Biochemist: The target is the [ribosomal protein bS18]-alanine N-acetyltransferase of Microvirgula, possibly just one domain: MNPQFRPATDADTERLATIAAGARDGAWTRGQIAGSLHGGSQVLVAQIDADIVGFAVLQTVLDDAELHDIVIARDWQRRGLGRQLLDTVLAAARTAGATRLLLEVRAGNGAALALYTARGFVRCGVRRDYYRTDNGREDAILMEIAL

The starting design is a 94-residue minibinder: MKTVREAFEELIDMMLELLPRNRERLEEAKELVRELDAQGKLEKEVARELVKRAAPTLTEGLKEAGRGENTPGFTMDLWIAAEEQVHKIARMLR

Folding the sequences together gives this model.
């Protein structure tokens, strides 16, 4: 299973919105995805054959990059695609001139925390009660990696 | 030709419209930018750190706004303009 990685285009917007709507973290709307394409962010698509299987939203300002979203379509999860997309994000941030990449993740998202920790991210902070949940609120874990 | 201080003031004004819950912090940031500039201390490295902090703050606000996505398109246009202003300031500081 060999995904191809490429920049998103306007033609991808509908499919990316569908993938994002499956994410628990409050999906990016079609308008927000379109805005990211025009606002200077990098939107990277993971594709297998004709099927878009995931995407990431990356913003680089000077020597800092931030990963704003990384999503694998539900039917494609748990196949190592998240790791491959994350590696592509790190390479893109490095190419854009960043010397570190930052992100925020739900404290209860054990799979994402494990992925980031295994890749070498370190915790750099916590935002208490940052995310809404069905049962209340959840902390955000702030993480970073040197590029 | 705009100065770095003026470019920051424009950005902060956009952020005040986008992030009303952050009003006090943003007004303080605006006064800080003015004071640093008046003292000759709004130097390149200080300004670079300030603009790098603005980007995640805007994205945070966008994610919050996205949960109420019946927001009129001009609000999204303001967010796009604010992001563009971040990149404009970054280019001035390269």
């Amino acid at each position: 299973m060999n995904p191809q990685f490429r920049p998103a285009t306007d033609a991808d917007t509908e499919r990316l919105a569908t993938i994002a709507a499956g994410a628990r973290d409050g999906a990016w709307t079609r308008g927000q995805i379109a805005g990211s394409l025009h606002g200077g962010s990098q939107v990277l698509v993971a594709q297998i054959d004709a099927d878009i299987v995931g995407f990431a939203v990356l913003q680089t300002v000077l020597d800092d990059a931030e990963l704003h979203d990384i999503v694998i379509a539900r039917d494609w999860q748990r196949r190592g695609l998240g790791r491959q997309l994350l590696d592509t994000v790190l390479a893109a941030a490095r190419t854009a001139g960043a010397t570190r990449l930052l992100l925020e993740v739900r404290a209860g998202n054990g799979a994402a925390l494990a992925l980031y920790t295994a890749r070498g991210f370190v915790r750099c902070g916590v935002r208490r009660d940052y995310y809404r949940t069905d049962n209340g609120r959840e902390d955000a874990i702030l993480m970073e990696i040197a590029l | 030709m705009k100065t770095v201080r003026e470019a920051f003031e424009e950005l902060i004004d956009m952020m005040l419209e986008l992030l009303p819950r952050n009003r006090e912090r943003l007004e303080e940031a605006k006064e800080l930018v003015r004071e640093l500039d008046a003292q000759g201390k709004l130097e390149k490295e200080v300004a670079r750190e300030l603009v790098k902090r603005a980007a995640p703050t805007l994205t945070e606000g966008l994610k919050e706004a996205g949960r109420g996505e019946n927001t009129p398109g001009f609000t999204m246009d303001l967010w796009i303009a604010a992001e563009e202003q971040v990149h404009k300031i970054a280019r001035m500081l390269r």

How does it sit?

Structural biologist: Its helix 3 runs from the target's Leu62 and Asp63, past His68, to Trp28 and Gln32. Helix 4 lies against target Gly35, Val61 and Leu62. All structures and binding effects here are computed, not measured, and may be mistaken.

Biochemist: What does the mutation H87L do?

Structural biologist: His87, on helix 4, only grazes target Gly40, Gln59, Thr60 and Val61. With leucine, predicted affinity falls, so histidine stays. Leu87 rests against Gly40, while binder Lys52 loses target Val61 and other contacts form. These shifts offer no clear explanation.

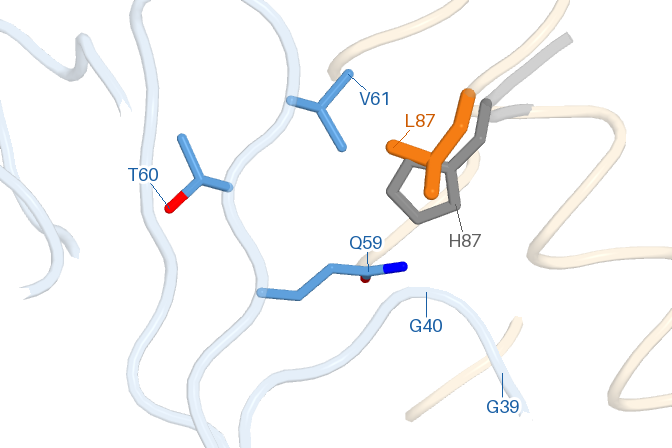
H87L near target Gly39, Gly40, Gln59, Thr60 and Val61, with the old side chain gray, the new orange and target residues blue. These views use one predicted model apiece and draw its polar contacts as dashes; some don't hold up in repeat predictions, and the text doesn't count them.

Biochemist: And R48M, on helix 3?

Structural biologist: Arg48 lies against target Leu62. Methionine brings a large predicted loss and is dropped. The mutant cannot be placed reliably on the target, so I can only infer that a positive charge matters near target Asp63.

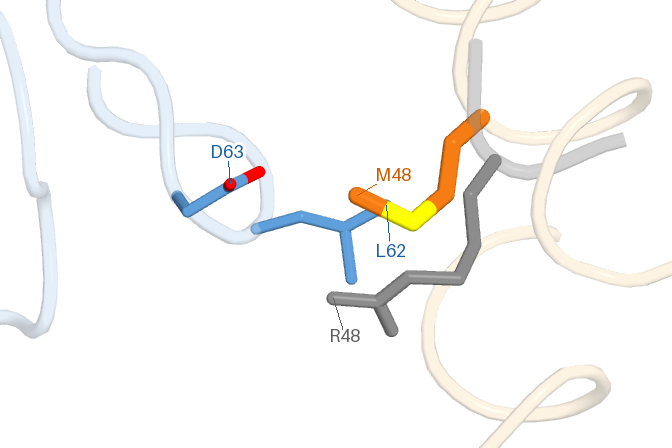
R48M laid onto the earlier design's pose, beside target Leu62 and Asp63.

Biochemist: What if R48F offers that same target leucine a ring?

Structural biologist: The calculation strongly disfavors it, and again finds no dependable binding mode. Arg48 stays, since hydrophobic contact alone apparently cannot replace it.

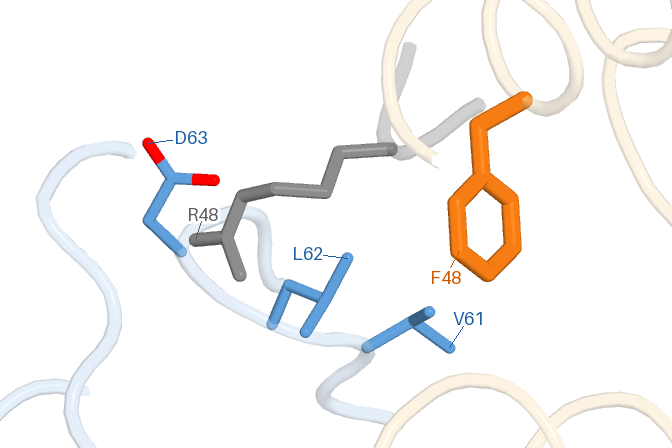
R48F laid onto the earlier design's pose, beside target Val61, Leu62 and Asp63.

Biochemist: What about L62F, at the binder's own Leu62?

Structural biologist: That helix 3 residue touches target Trp28 and Gln32, and its backbone hydrogen-bonds to Gln32. The mutation is predicted to be neutral and is not kept. Phenylalanine preserves those contacts, suggesting room for either hydrophobic shape.

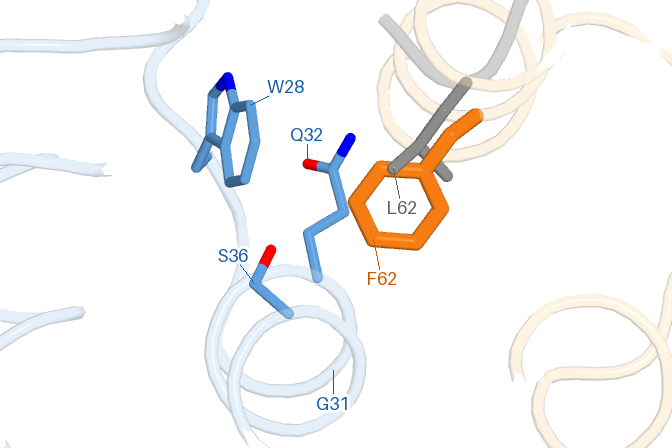
L62F with target Trp28, Gly31, Gln32 and Ser36.

Biochemist: How does E60P fare?

Structural biologist: Glu60, on helix 3, forms a salt bridge with target Arg127 and both touches and hydrogen-bonds to Tyr130. Predicted affinity decreases, so glutamate stays. Proline still touches Tyr130 but loses both polar interactions, the likely cost. It may also strain the helix.

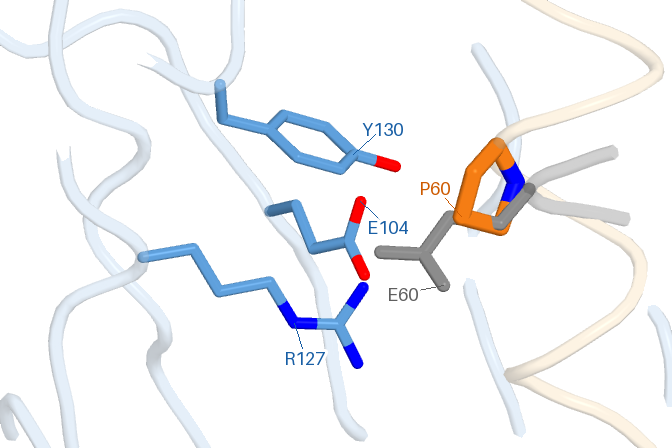
E60P with target Glu104, Arg127 and Tyr130.

Biochemist: What happens with E84R?

Structural biologist: Glu84, on helix 4, has no consistent partner on the target. The mutation is predicted to be beneficial, and this mutant becomes the working design, on which mutations are now made. Arg84 hydrogen-bonds to the backbone of target His38 and leans against Gly39. A long, positive donor probably suits this helix end, where backbone carbonyls tend to be exposed.

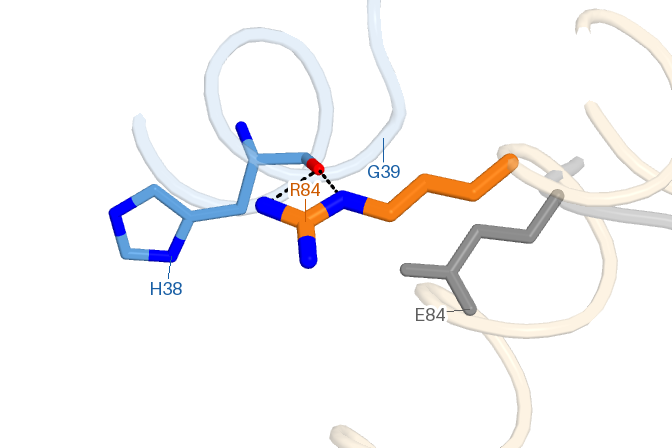
E84R with target His38 and Gly39.

Biochemist: And R84M, replacing the arginine that now meets target His38 and Gly39?

Structural biologist: Predicted affinity falls sharply, so Arg84 stays. Methionine still reaches Gly39 but cannot donate the hydrogen bond to His38, which suggests that arginine's polar tip matters beyond its length.

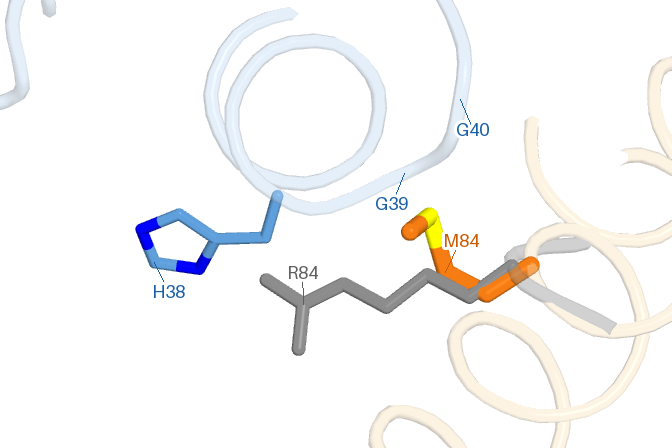
R84M with target His38, Gly39 and Gly40.

Biochemist: What does H87F do?

Structural biologist: In the working design, His87 rests against target Gly40. Phenylalanine is disfavored by the calculation and set aside. It adds contacts with target Gln59 and Val61, but binder Lys52 loses its salt bridge to target Asp63, and binder Val86 loses Val61. Since leucine also fared worse, histidine's polarity or shape may fit better here.

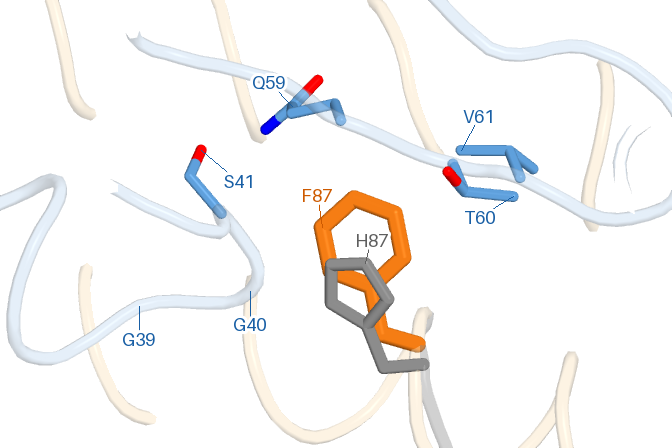
H87F with target Gly39, Gly40, Ser41, Gln59, Thr60 and Val61.

Biochemist: How about R84Y, where arginine bonds to the target's His38 backbone?

Structural biologist: That is predicted to be strongly deleterious, so arginine remains. There is no trustworthy pose to inspect. Tyrosine can donate a hydrogen bond, but perhaps lacks the charge or flexibility needed.

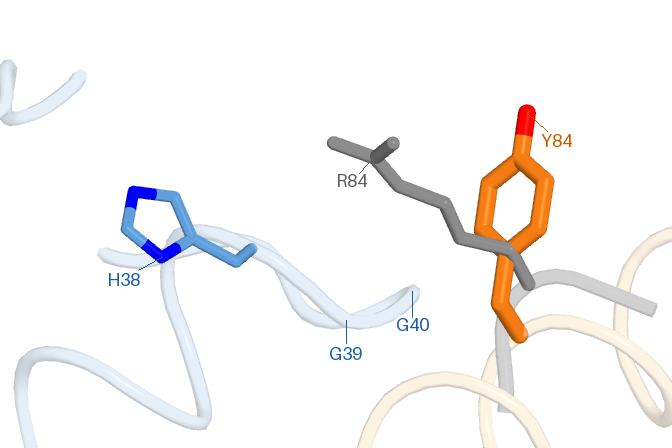
R84Y with target His38, Gly39 and Gly40.

Biochemist: And P56K, on helix 3?

Structural biologist: Pro56 makes no lasting contact with the target. Predicted affinity rises greatly, and P56K joins E84R in the working design. Lys56 forms a salt bridge with target Glu66. Binder Glu60 regains contacts with target Arg127 and Tyr130, and binder Leu62 with target Trp28, though a few others disappear. The new charge pair probably helps, and removing proline may steady the helix, but this mutant cannot separate the two.

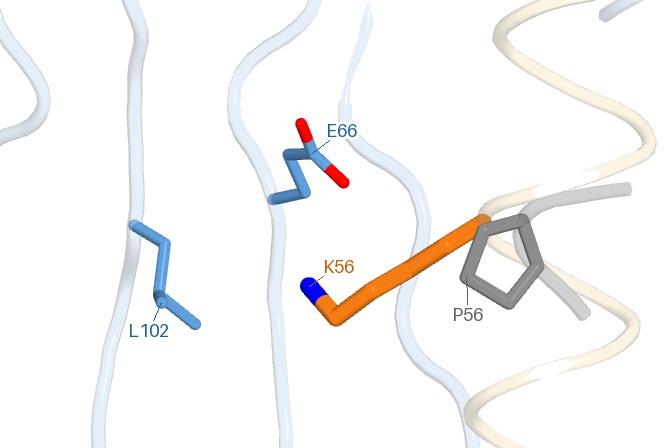
P56K with target Glu66 and Leu102.

Biochemist: What comes of A90L?

Structural biologist: Ala90, on helix 4, sits against target Leu62. The result is a large predicted loss, so alanine stays. Leucine touches both Val61 and Leu62 of the target, but binder Val86 loses Val61 and binder Arg84 loses target Gly39. The extra bulk may wedge helix 4 out of position.

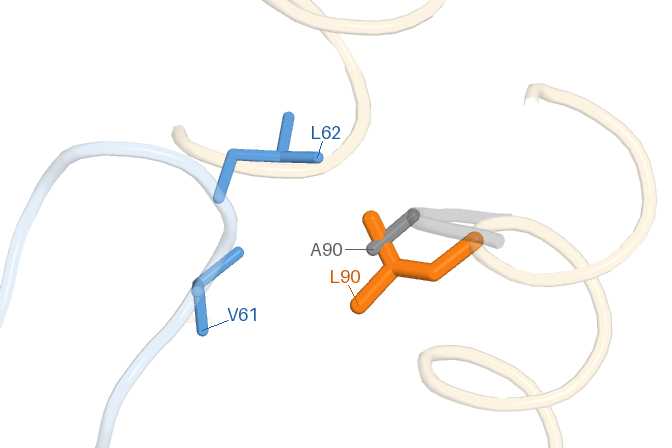
A90L with target Val61 and Leu62.

Biochemist: And D37E?

Structural biologist: Asp37 is on helix 2, away from the target. Predicted affinity is essentially unchanged, and the mutation is not carried forward. Glutamate finds no partner either, and keeps the same charge, which probably explains it.

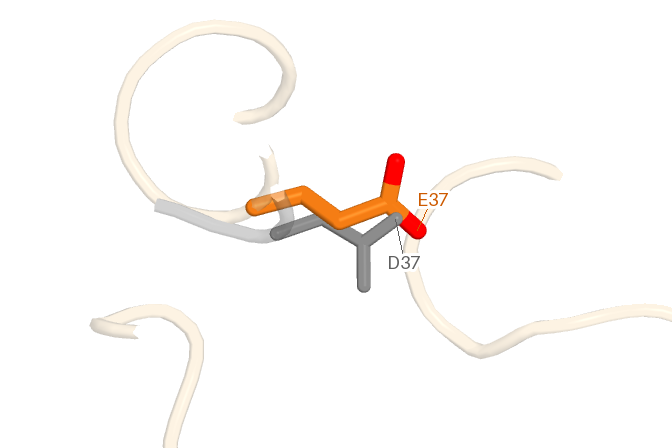
D37E, with no target residue close enough to draw.

Biochemist: What about A90M, at the alanine facing target Leu62?

Structural biologist: Predicted affinity decreases steeply, and Ala90 remains. Like leucine, methionine reaches target Val61 and Leu62, while binder Val86 and Arg84 lose the same contacts as before. That even a flexible chain does this points to size as the problem.

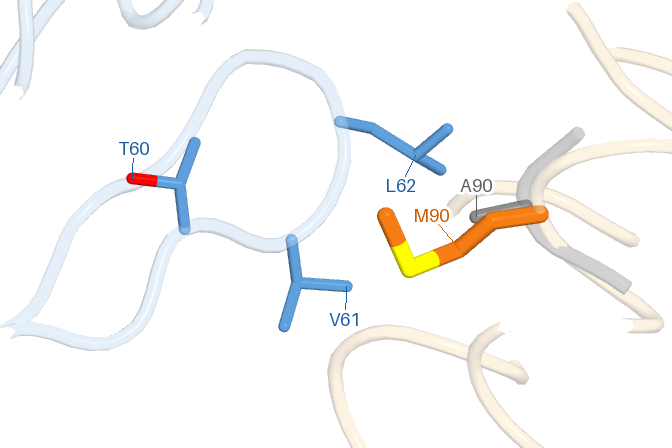
A90M with target Thr60, Val61 and Leu62.

Biochemist: How does T59V compare?

Structural biologist: Thr59, on helix 3, touches target His68. The swap is predicted to be neutral, so threonine stays. Similarly shaped valine keeps that contact, suggesting the hydroxyl adds little in the working design.

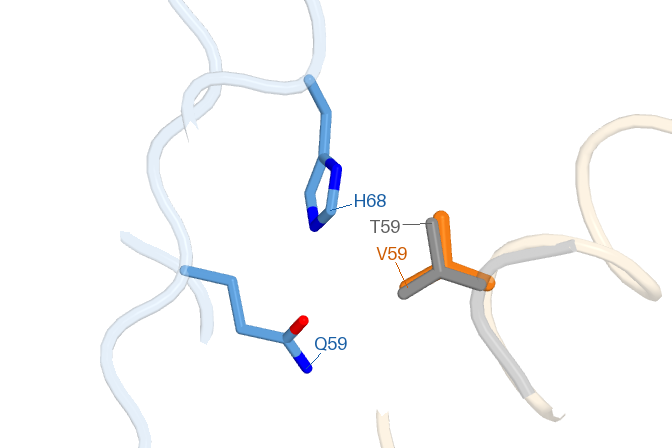
T59V with target Gln59 and His68.

Biochemist: What does E83A do?

Structural biologist: Glu83, on helix 4, lies against target Gly39 and hydrogen-bonds to Gln59. The calculation has no real preference, and glutamate is retained. Alanine keeps the Gly39 contact without the hydrogen bond, while binder His87 gains contact with target Gly40. Either that bond is worth little or the new contact may offset it.

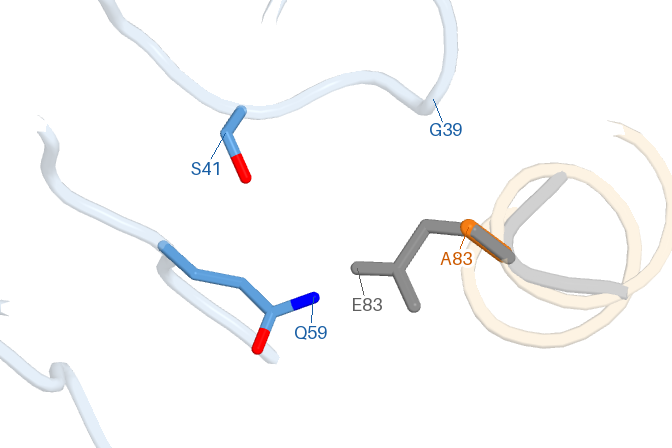
E83A with target Gly39, Ser41 and Gln59.

Biochemist: Which design comes out best overall?

Structural biologist: P56K/E84R, with a large predicted gain over the start and a confidently modelled interface: MKTVREAFEELIDMMLELLPRNRERLEEAKELVRELDAQGKLEKEVARELVKRAAKTLTEGLKEAGRGENTPGFTMDLWIAAERQVHKIARMLR

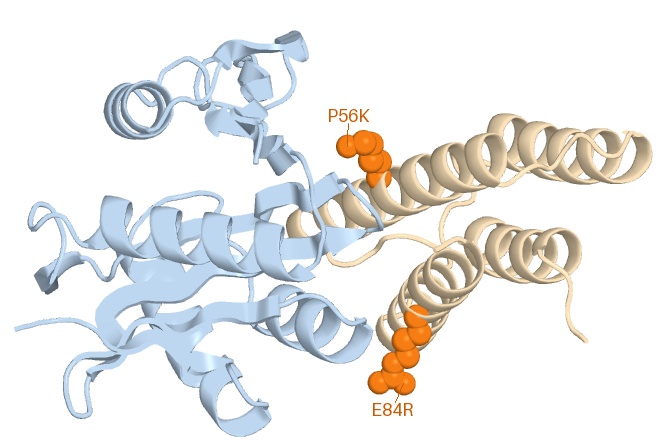
The whole P56K/E84R complex, with the target pale blue, the binder pale orange and the mutated side chains as orange spheres.

Biochemist: So what does this target want from a binder?

Structural biologist: The predictions favor complementary charges along helix 3: Arg48 and Lys52 for target Asp63, Lys56 for target Glu66, and Glu60 for target Arg127. Binder Lys63 also pairs with target Glu104, though neither it nor Lys52 is tested by mutation. On helix 4 they favor Arg84 at the target's His38 backbone, histidine at 87, and a small alanine at 90 against target Leu62, which lets binder Val86 meet target Val61.

The binder tolerates valine at 59, phenylalanine at 62 and alanine at 83. The predictions argue against hydrophobic or aromatic replacements for Arg48 and Arg84, proline at 56 or 60, leucine or phenylalanine at 87, and bulk at 90, even when the larger side chain touches more of the target.